# Design review: a nanobody against a Geodermatophilus phage integrase domain

The target was the N-terminal SAM-like domain of a phage integrase from Geodermatophilus.

Target sequence: MTVAAWSEQWLAAQTGIKPSTRYRYGSLLRTHVLPLWGRYRLADVTHAEVAAWVASLRSKASAPSTVRQAHRVFSLLLELAVRDGRIPAIRPPAFPCRG

Starting nanobody, numbered sequentially rather than by an antibody scheme: QVQLVESGGGVVQPGRSLRLSCAASGSISSIYIMGWYRQAPGKQRELVASIFTRRGGTNYADSVKGRFTISRDNSKNTMYLQMNSLKPEDTAVYYCYAVAYRSSSYSYDDFYAYWGQGTQVTVSS

Predicted complex (target, then binder):
């Protein structure tokens, strides 16, 4: 299963959020997550590649809040994938600036 | 450190093709992502295509899917962007980029992006 396919299922599963939040999540996915991750297999996501991706967002002069939000949305969809048994856990470990 | 040198830009008619090249040198074994951004006058840089160097996963902007292909020549440390069926909307400066770590640390702050100088692509009738 690709990140793109999972993101559609993840977004559909967000039934308890406001419509504006759902729209925001969709926008962050389309603009920042899926261009780099969309065709990537869920099972192939690694901590080092996520770190590299965050660095790429910072370098294109994206606003710091946009970088944090894009990273947060990707983390949320990966957390559900871990819970759903589709991938092993991918957590930022003891890195202090990733609370 | 990583150095990136782009080539292959130029002026072409709509419907024609160009191939951009990006030669990487320096600490190339530490590269995790390579790709192409473009910037048209008065617009922000936008991602065109990317490749994850470890597993080879590729991605494309919707506006270029089916027309552009990113690839790597492992023997020459060179990345290519094959641009077919070019349109006036593809006119931009194209930048090669790479993301690599700079130390033995594994934190997010140890990853750094490197950029080429840019190569102009102009599609006009």
């Amino acid at each position: 299963m690709t990140v793109a396919a999972w993101s559609e299922q993840w977004l559909a599963a967000q039934t308890g959020i406001k419509p504006s939040t759902r729209y925001r999540y969709g926008s962050l996915l389309r603009t920042h997550v899926l261009p780099l991750w969309g065709r990537y297999r869920l099972a192939d996501v690694t901590h080092a590649e996520v770190a590299a991706w965050v660095a790429s967002l910072r370098s294109k002069a994206s606003a710091p809040s946009t970088v944090r939000q894009a990273h947060r949305v990707f983390s949320l969809l990966l957390e559900l994938a871990v819970r759903d048994g589709r991938i092993p856990a991918i957590r930022p470990p003891a890195f202090p600036c990733r609370g | 450190q990583v150095q990136l040198v782009e080539s292959g830009g130029g002026v072409v008619q709509p419907g024609r093709s160009l191939r951009l090249s990006c030669a990487a040198s320096g600490s190339i074994s530490s590269i995790y992502i390579m790709g192409w951004y473009r910037q048209a006058p008065g617009k922000q840089r936008e991602l065109v295509a990317s490749i994850f160097t470890r597993r080879g996963g590729t991605n494309y902007a919707d506006s270029v899917k089916g027309r552009f292909t990113i690839s790597r020549d492992n023997s020459k440390n060179t990345m290519y962007l094959q641009m077919n069926s070019l349109k006036p909307e593809d006119t931009a400066v194209y930048y090669c980029y790479a993301v690599a770590y700079r130390s033995s640390s594994y934190s997010y702050d140890d990853f750094y992006a490197y950029w080429g100088q840019g190569t102009q692509v102009t599609v006009s009738s």

All structures and binding outcomes described here were computed, and none was measured.

Variant 1. G57M replaced a glycine in the binder's CDR2 that only grazed target Tyr40. The variant was predicted to bind about on par with the starting design, which remained the baseline. Met57 lay against the target's loop residues Arg39 and Tyr40, and binder Thr58 gained a backbone hydrogen bond to Arg39. These additions may have only offset the cost of ordering a flexible side chain.

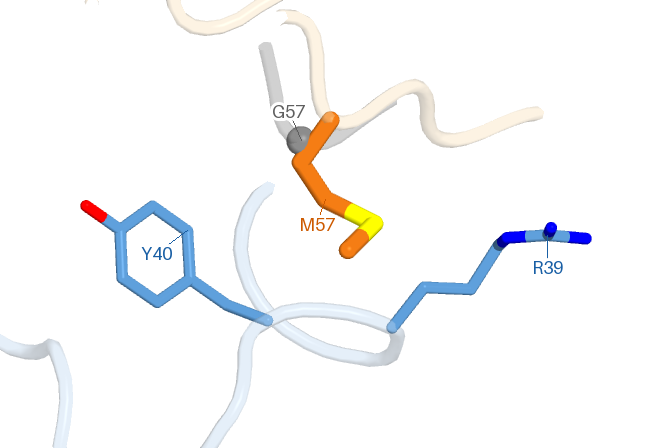
G57M is shown with the old residue in gray, the new side chain in orange, and target Arg39 and Tyr40 in blue. Each close-up shows one of several predicted models, with close polar atoms joined by dashes; the text goes by what most predictions agree on, which may be fewer bonds.

Variant 2. F52W enlarged a CDR2 phenylalanine nestled among target Leu36, Trp37, Tyr40 and Glu49. Owing to this substitution, the modelled complex weakened. Trp52 could not be placed reliably, but its larger double ring may have been too bulky for the space that phenylalanine occupied.

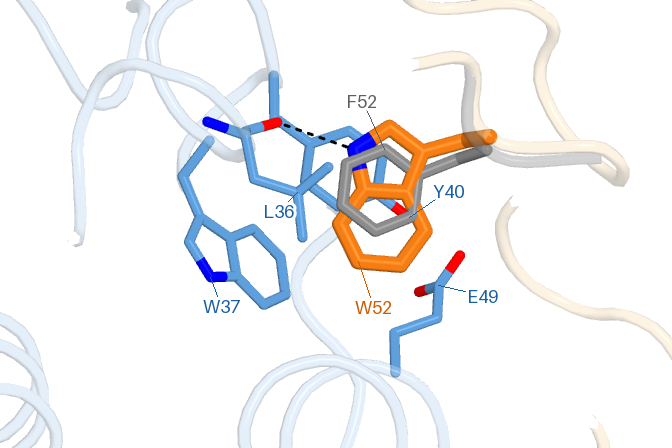
F52W is shown with target Leu36, Trp37, Tyr40 and Glu49.

Variant 3. F111Y added a hydroxyl to a CDR3 ring that rested on target Ala48, Ala51 and Ala52. Benchmarked against the baseline, the variant ranked far lower for predicted binding. No dependable pose emerged. The alanines formed a nonpolar helix face, where a hydroxyl would plausibly be crowded or lose its water without gaining a hydrogen bond.

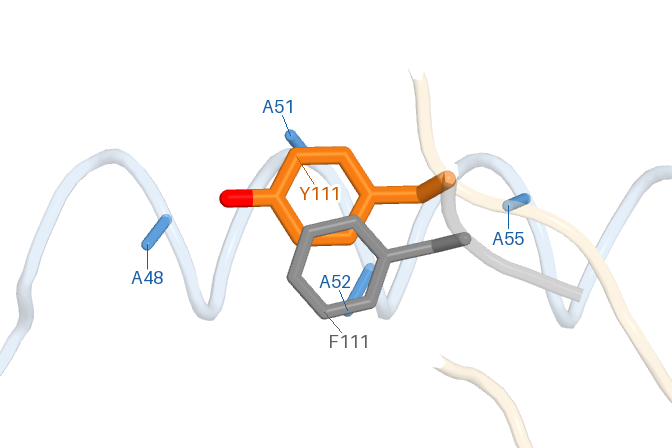
F111Y is shown against target Ala48, Ala51, Ala52 and Ala55.

Variant 4. S107Y and Y112I altered two CDR3 residues: Ser107 had brushed target Phe95, and Tyr112 had just reached target Ala55. The call on predicted binding was worse than the baseline. The new pose was uncertain, and such marginal earlier contacts neither explained the loss nor singled out one substitution.

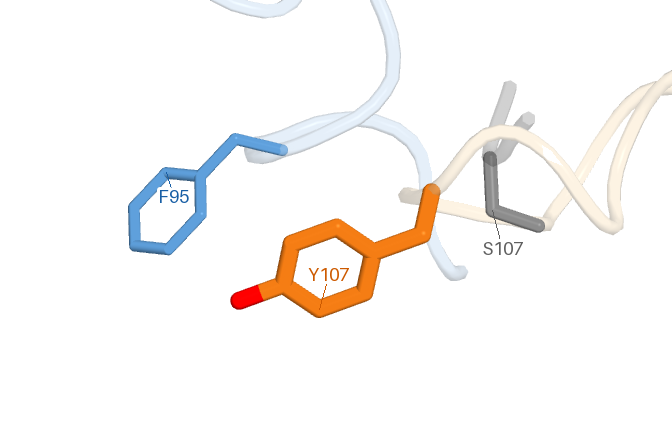
S107Y is shown beside target Phe95.

Variant 5. R55S removed a CDR2 arginine that leaned on target Tyr40 and formed a salt bridge with Asp44, while V99F enlarged a CDR3 valine seated on target Ala52 and Ser56. The complex was predicted to hold together far less tightly than the baseline. Its geometry was unresolved. Loss of the charge pair, crowding against the helix, or both could have been responsible.

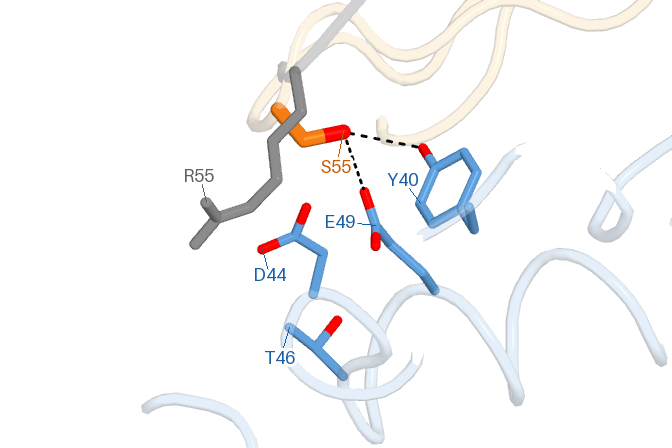
R55S is shown with target Tyr40, Asp44, Thr46 and Glu49.

Variant 6. F52I replaced the binder ring that met target Leu36, Trp37, Tyr40 and Glu49, and D109E lengthened a CDR3 aspartate salt-bridged to target Arg58. The variant's predicted grip was looser than before. Neither new side chain could be located with confidence. Isoleucine may have covered the hydrophobic patch less well, or glutamate may have misaligned the salt bridge despite keeping its charge.

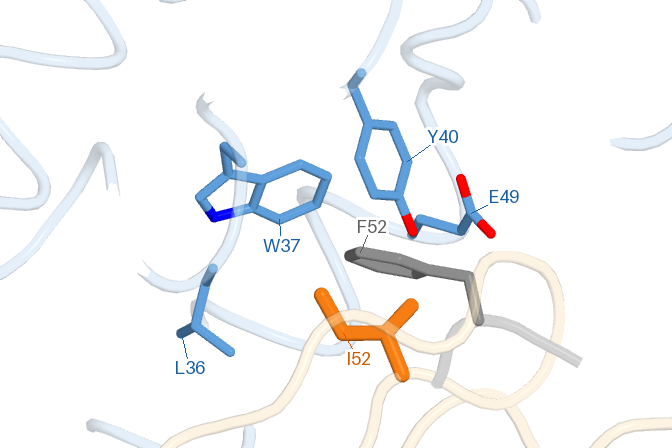
F52I is shown among target Leu36, Trp37, Tyr40 and Glu49.

Variant 7. I33V trimmed one carbon from a CDR1 isoleucine in contact with target Ala52 and Trp53. This binder was predicted to be far looser than the baseline. There was no trustworthy pose to inspect, but so large a penalty suggested that isoleucine's full reach was needed to fill a snug hydrophobic space.

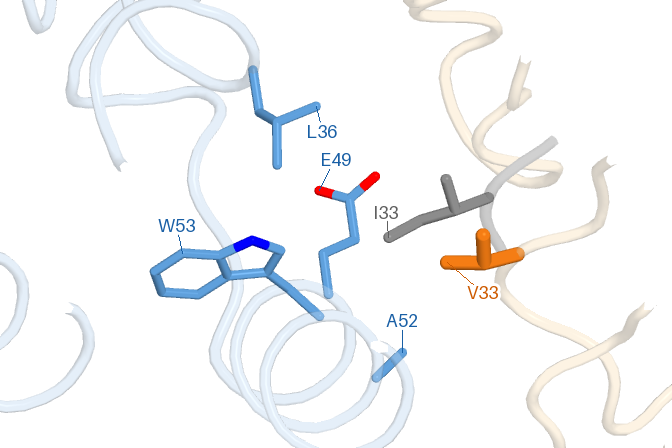
I33V is shown with target Leu36, Glu49, Ala52 and Trp53.

Variant 8. R55F exchanged the binder arginine that touched target Tyr40 and paired with Asp44 for an uncharged ring. With this substitution alone, the computed complex weakened. The ring's placement was uncertain, but phenylalanine cannot form a salt bridge, which pointed to a need for positive charge opposite Asp44.

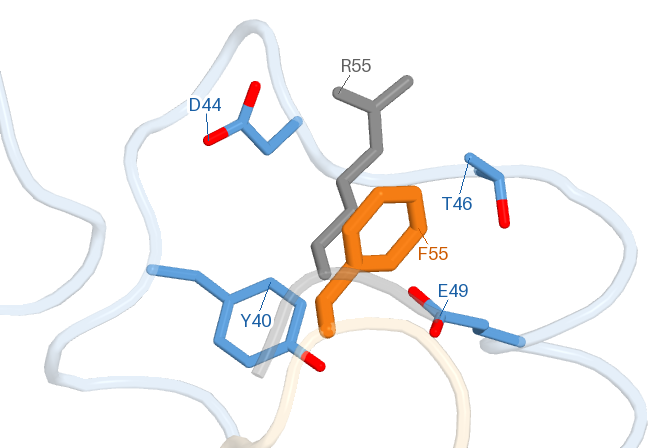
R55F is shown near target Tyr40, Asp44, Thr46 and Glu49.

Variant 9. Y101I and S107R changed CDR3 at Tyr101, which had no persistent target contact, and Ser107, which skimmed target Phe95. Set against the baseline, the variant ranked higher for predicted binding, and both substitutions were carried forward. Neither new residue held a steady contact, but binder Tyr106 gained a backbone hydrogen bond to target His47 and settled against Ala48 and Pro93. The benefit was probably indirect, through the shape of the loop, and could not be assigned to either substitution alone.

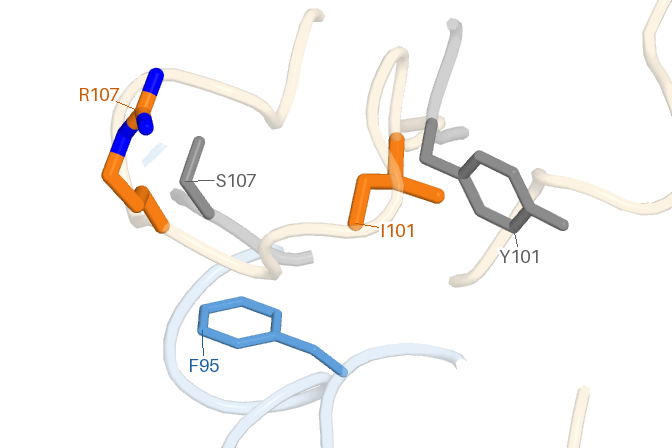
Y101I and S107R are shown with target Phe95.

Variant 10. Y32I replaced a CDR1 tyrosine lying on target Ala48, and V99K put a charge where the binder's valine met target Ala52 and Ser56. The computed verdict was far worse binding than the baseline. No reliable pose was found. Burying lysine against an uncharged stretch of helix was a plausible cause, although losing the tyrosine ring may also have mattered.

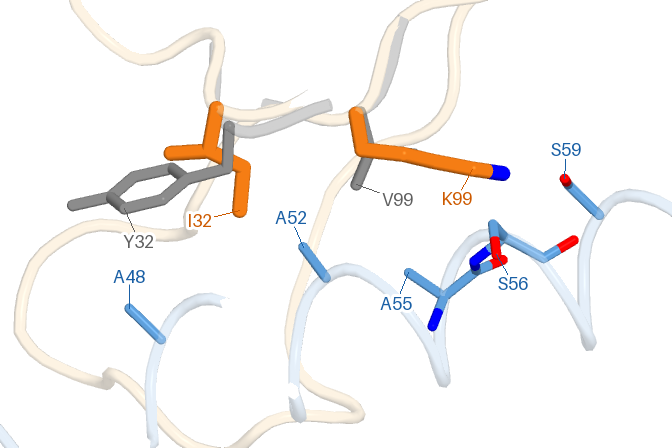
Y32I and V99K are overlaid on the earlier design's pose, with target Ala48, Ala52, Ala55, Ser56 and Ser59.

Variant 11. R55D reversed the charge of the binder arginine that contacted target Tyr40 and held Asp44 by a salt bridge and a hydrogen bond to its backbone. Alongside it, F111Y altered the ring over target Ala48, Ala51 and Ala52. The partners were predicted to bind far less tightly than in the baseline, and their arrangement was unclear. Aspartate would be expected to repel Asp44, but F111Y had been very damaging alone, so the reversal's share was unknown.

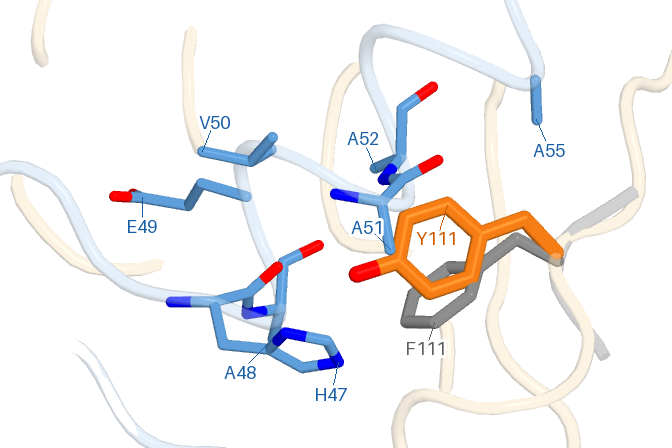
F111Y is overlaid on the earlier design's pose, with target His47 through Ala52 and Ala55.

Variant 12. F111G removed the binder side chain covering target Ala48, Ala51 and Ala52. The modelled grip was far looser than before, with no well-defined pose. Glycine probably left the alanine face uncovered and made CDR3 more flexible. Taken with F111Y, this suggested that the site needed nonpolar bulk of a closely matched size.

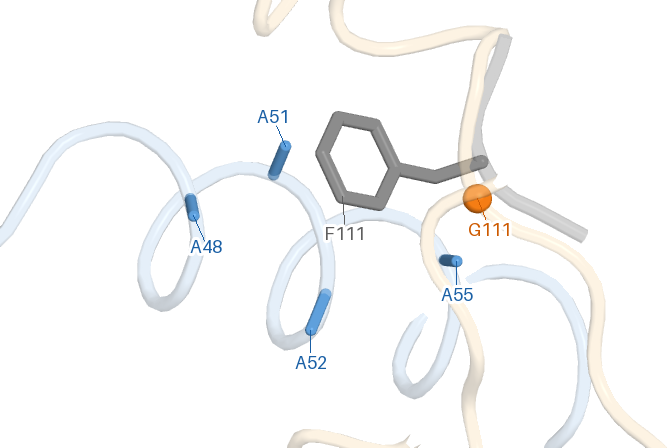
F111G is shown against target Ala48, Ala51, Ala52 and Ala55.

Variant 13. Y97Q replaced a tyrosine at the base of CDR3 that made only glancing contact with target Ser56. The binder was predicted to be tighter than the baseline, and the substitution was kept. Gln97 formed hydrogen bonds to target Ser56 and Ser59, and the binder's framework Tyr37 gained one to Ser56. A slimmer, flexible amide, able to donate and accept hydrogen bonds, apparently suited this polar end of the helix better than a rigid ring.

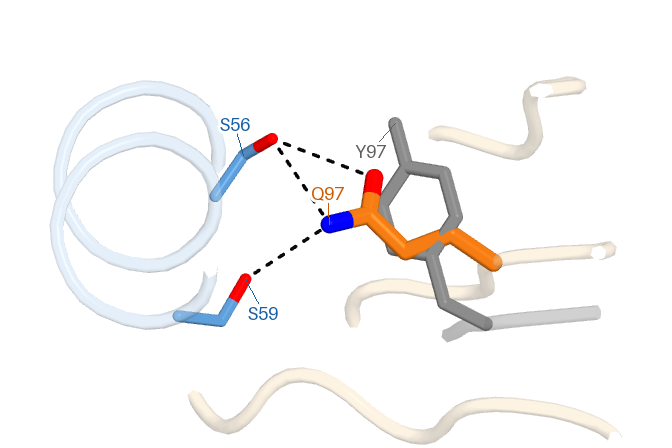
Y97Q is shown with target Ser56 and Ser59.

Variant 14. I33P and F52L changed two hydrophobic binder residues: Ile33 had touched target Leu36, Ala52 and Trp53, and Phe52 had touched Leu36, Trp37, Tyr40 and Glu49. As a result of the pair, the predicted complex weakened. Pro33 made no lasting contact, while Leu52 lost Glu49, kept its other partners and added a backbone hydrogen bond to Tyr40. Binder Met34 now met target Ala52, and binder Ser50 hydrogen-bonded to Tyr40. In the framework, however, Tyr37 lost its bond to target Ser56 and Trp115 its packing against target Ser59. The binder seemed to have shifted at a net cost, though the two substitutions' roles could not be separated.

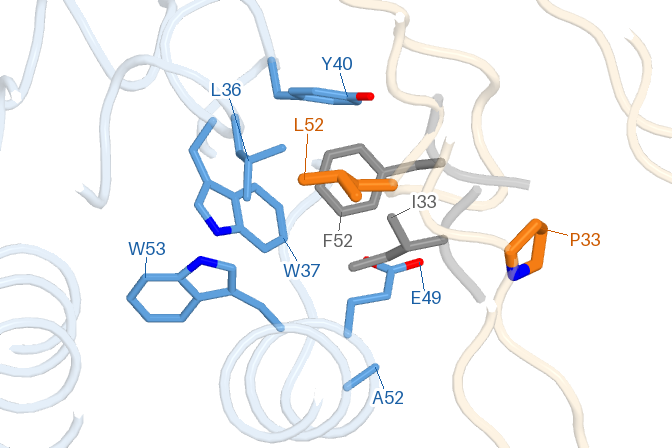
F52L and I33P are shown with target Leu36, Trp37, Tyr40, Glu49, Ala52 and Trp53.

Variant 15. N59S shortened a CDR2 asparagine that hydrogen-bonded to the target backbone at Leu36, Gly38 and Arg39 and lay against Leu36, Trp37 and Arg39. Compared with the baseline, the variant ranked about equally for predicted binding and was not adopted. Ser59 retained only the packing and backbone bond with Leu36, suggesting that the other contacts contributed little overall.

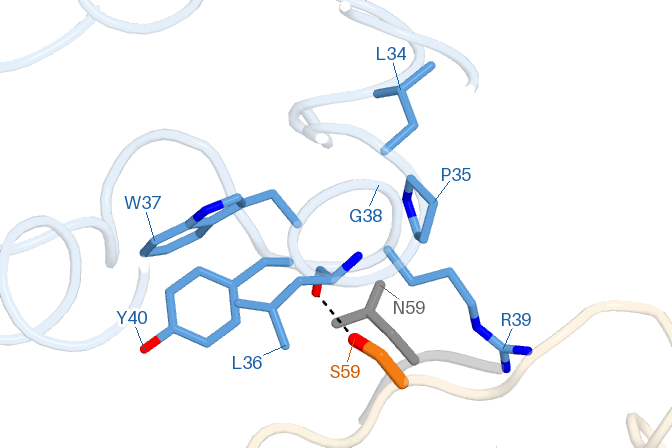
N59S is shown beside target Leu34 through Tyr40.

Variant 16. R55K put lysine in place of the binder arginine that rested against target Asp44 in a salt bridge. The call was better predicted binding, and this variant became the baseline. Lys55 kept both the packing and the salt bridge, consistent with a preference for positive charge here. The unchanged contacts did not explain its advantage over arginine.

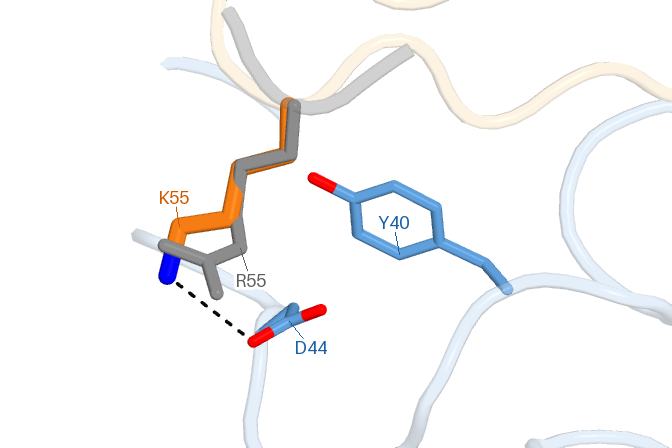
R55K is shown with target Tyr40 and Asp44.

Variant 17. S104A removed the hydroxyl from a CDR3 serine in faint contact with target Phe95. The complex was predicted to be about as tight as the baseline, so serine stayed. Ala104 rested on target Pro96, a small peripheral contact that probably added too little to matter.

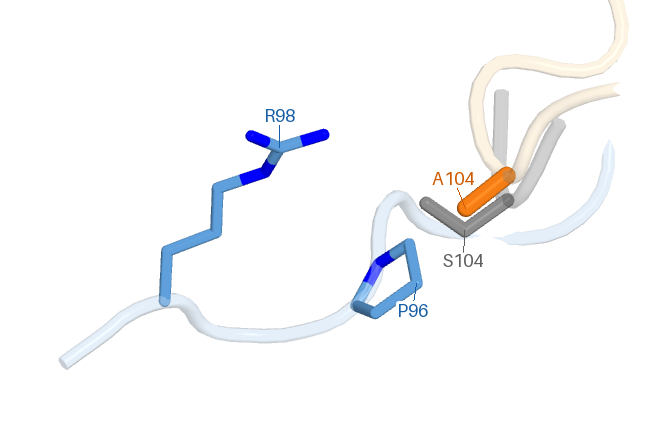
S104A is shown with target Pro96 and Arg98.

Variant 18. S50N enlarged a CDR2 serine that scarcely reached target Leu36. The variant's expected grip was looser than before. Asn50 pressed against Leu36, while binder Ile33 lost its own contact with that residue. A polar amide had apparently displaced a better-suited hydrophobic partner.

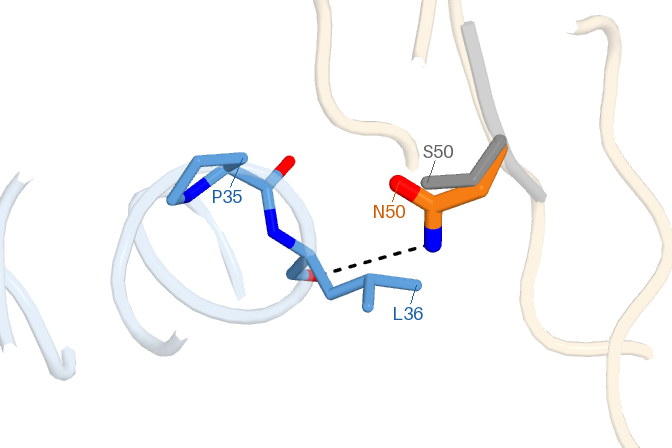
S50N is shown with target Pro35 and Leu36.

The best design overall was variant 16, which carried R55K, Y97Q, Y101I and S107R. It ranked far above the starting design for predicted binding, and its interface was modelled with confidence.

Final sequence: QVQLVESGGGVVQPGRSLRLSCAASGSISSIYIMGWYRQAPGKQRELVASIFTRKGGTNYADSVKGRFTISRDNSKNTMYLQMNSLKPEDTAVYYCQAVAIRSSSYRYDDFYAYWGQGTQVTVSS

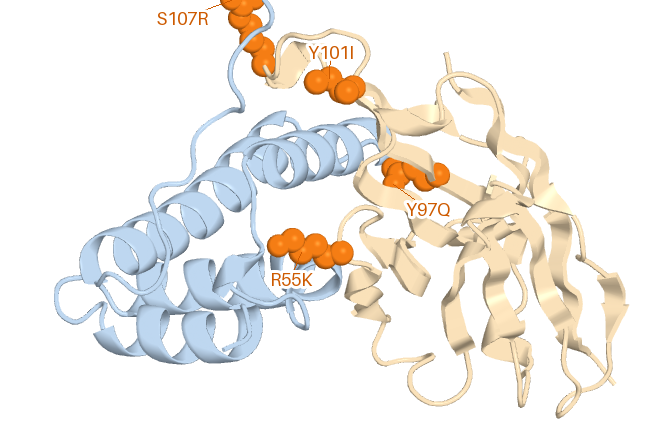
The whole final complex is shown with the target in pale blue, the binder in pale orange, and the side chains changed from the start as orange spheres.

The predictions favored a closely fitted hydrophobic core, with binder Phe111 on target Ala48, Ala51 and Ala52, binder Ile33 against Leu36, Ala52 and Trp53, and binder Phe52 among Leu36, Trp37, Tyr40 and Glu49. Even conservative single substitutions at these positions lowered predicted binding, sharply so at 33 and 111. The binder's Val99 and Tyr32 sat on the same alanine-rich helix and also appeared worth keeping, although they were changed only in double substitutions.

Around that core, the models preferred a positive side chain at binder position 55 opposite target Asp44, with lysine the best tried, and glutamine at 97 to pair with target Ser56 and Ser59. Framework Tyr37 and Trp115 also hydrogen-bonded to those serines, while framework Leu47 covered target Pro35 and Leu36. In CDR3, Tyr106 engaged target His47, Ala48 and Pro93, and Tyr108 lay along the helix and hydrogen-bonded to target His71, though neither tyrosine was varied. Binder Ile101 and Arg107 were favored as a pair, even though Arg107 ended up near the like-charged target Arg98.

The substitutions tried at binder positions 57, 59 and 104 made little predicted difference, whether they added contacts or removed them. The predictions argued against resizing the core side chains, adding a hydroxyl at 111, giving up the positive charge at 55, and crowding target Leu36 with an amide at 50.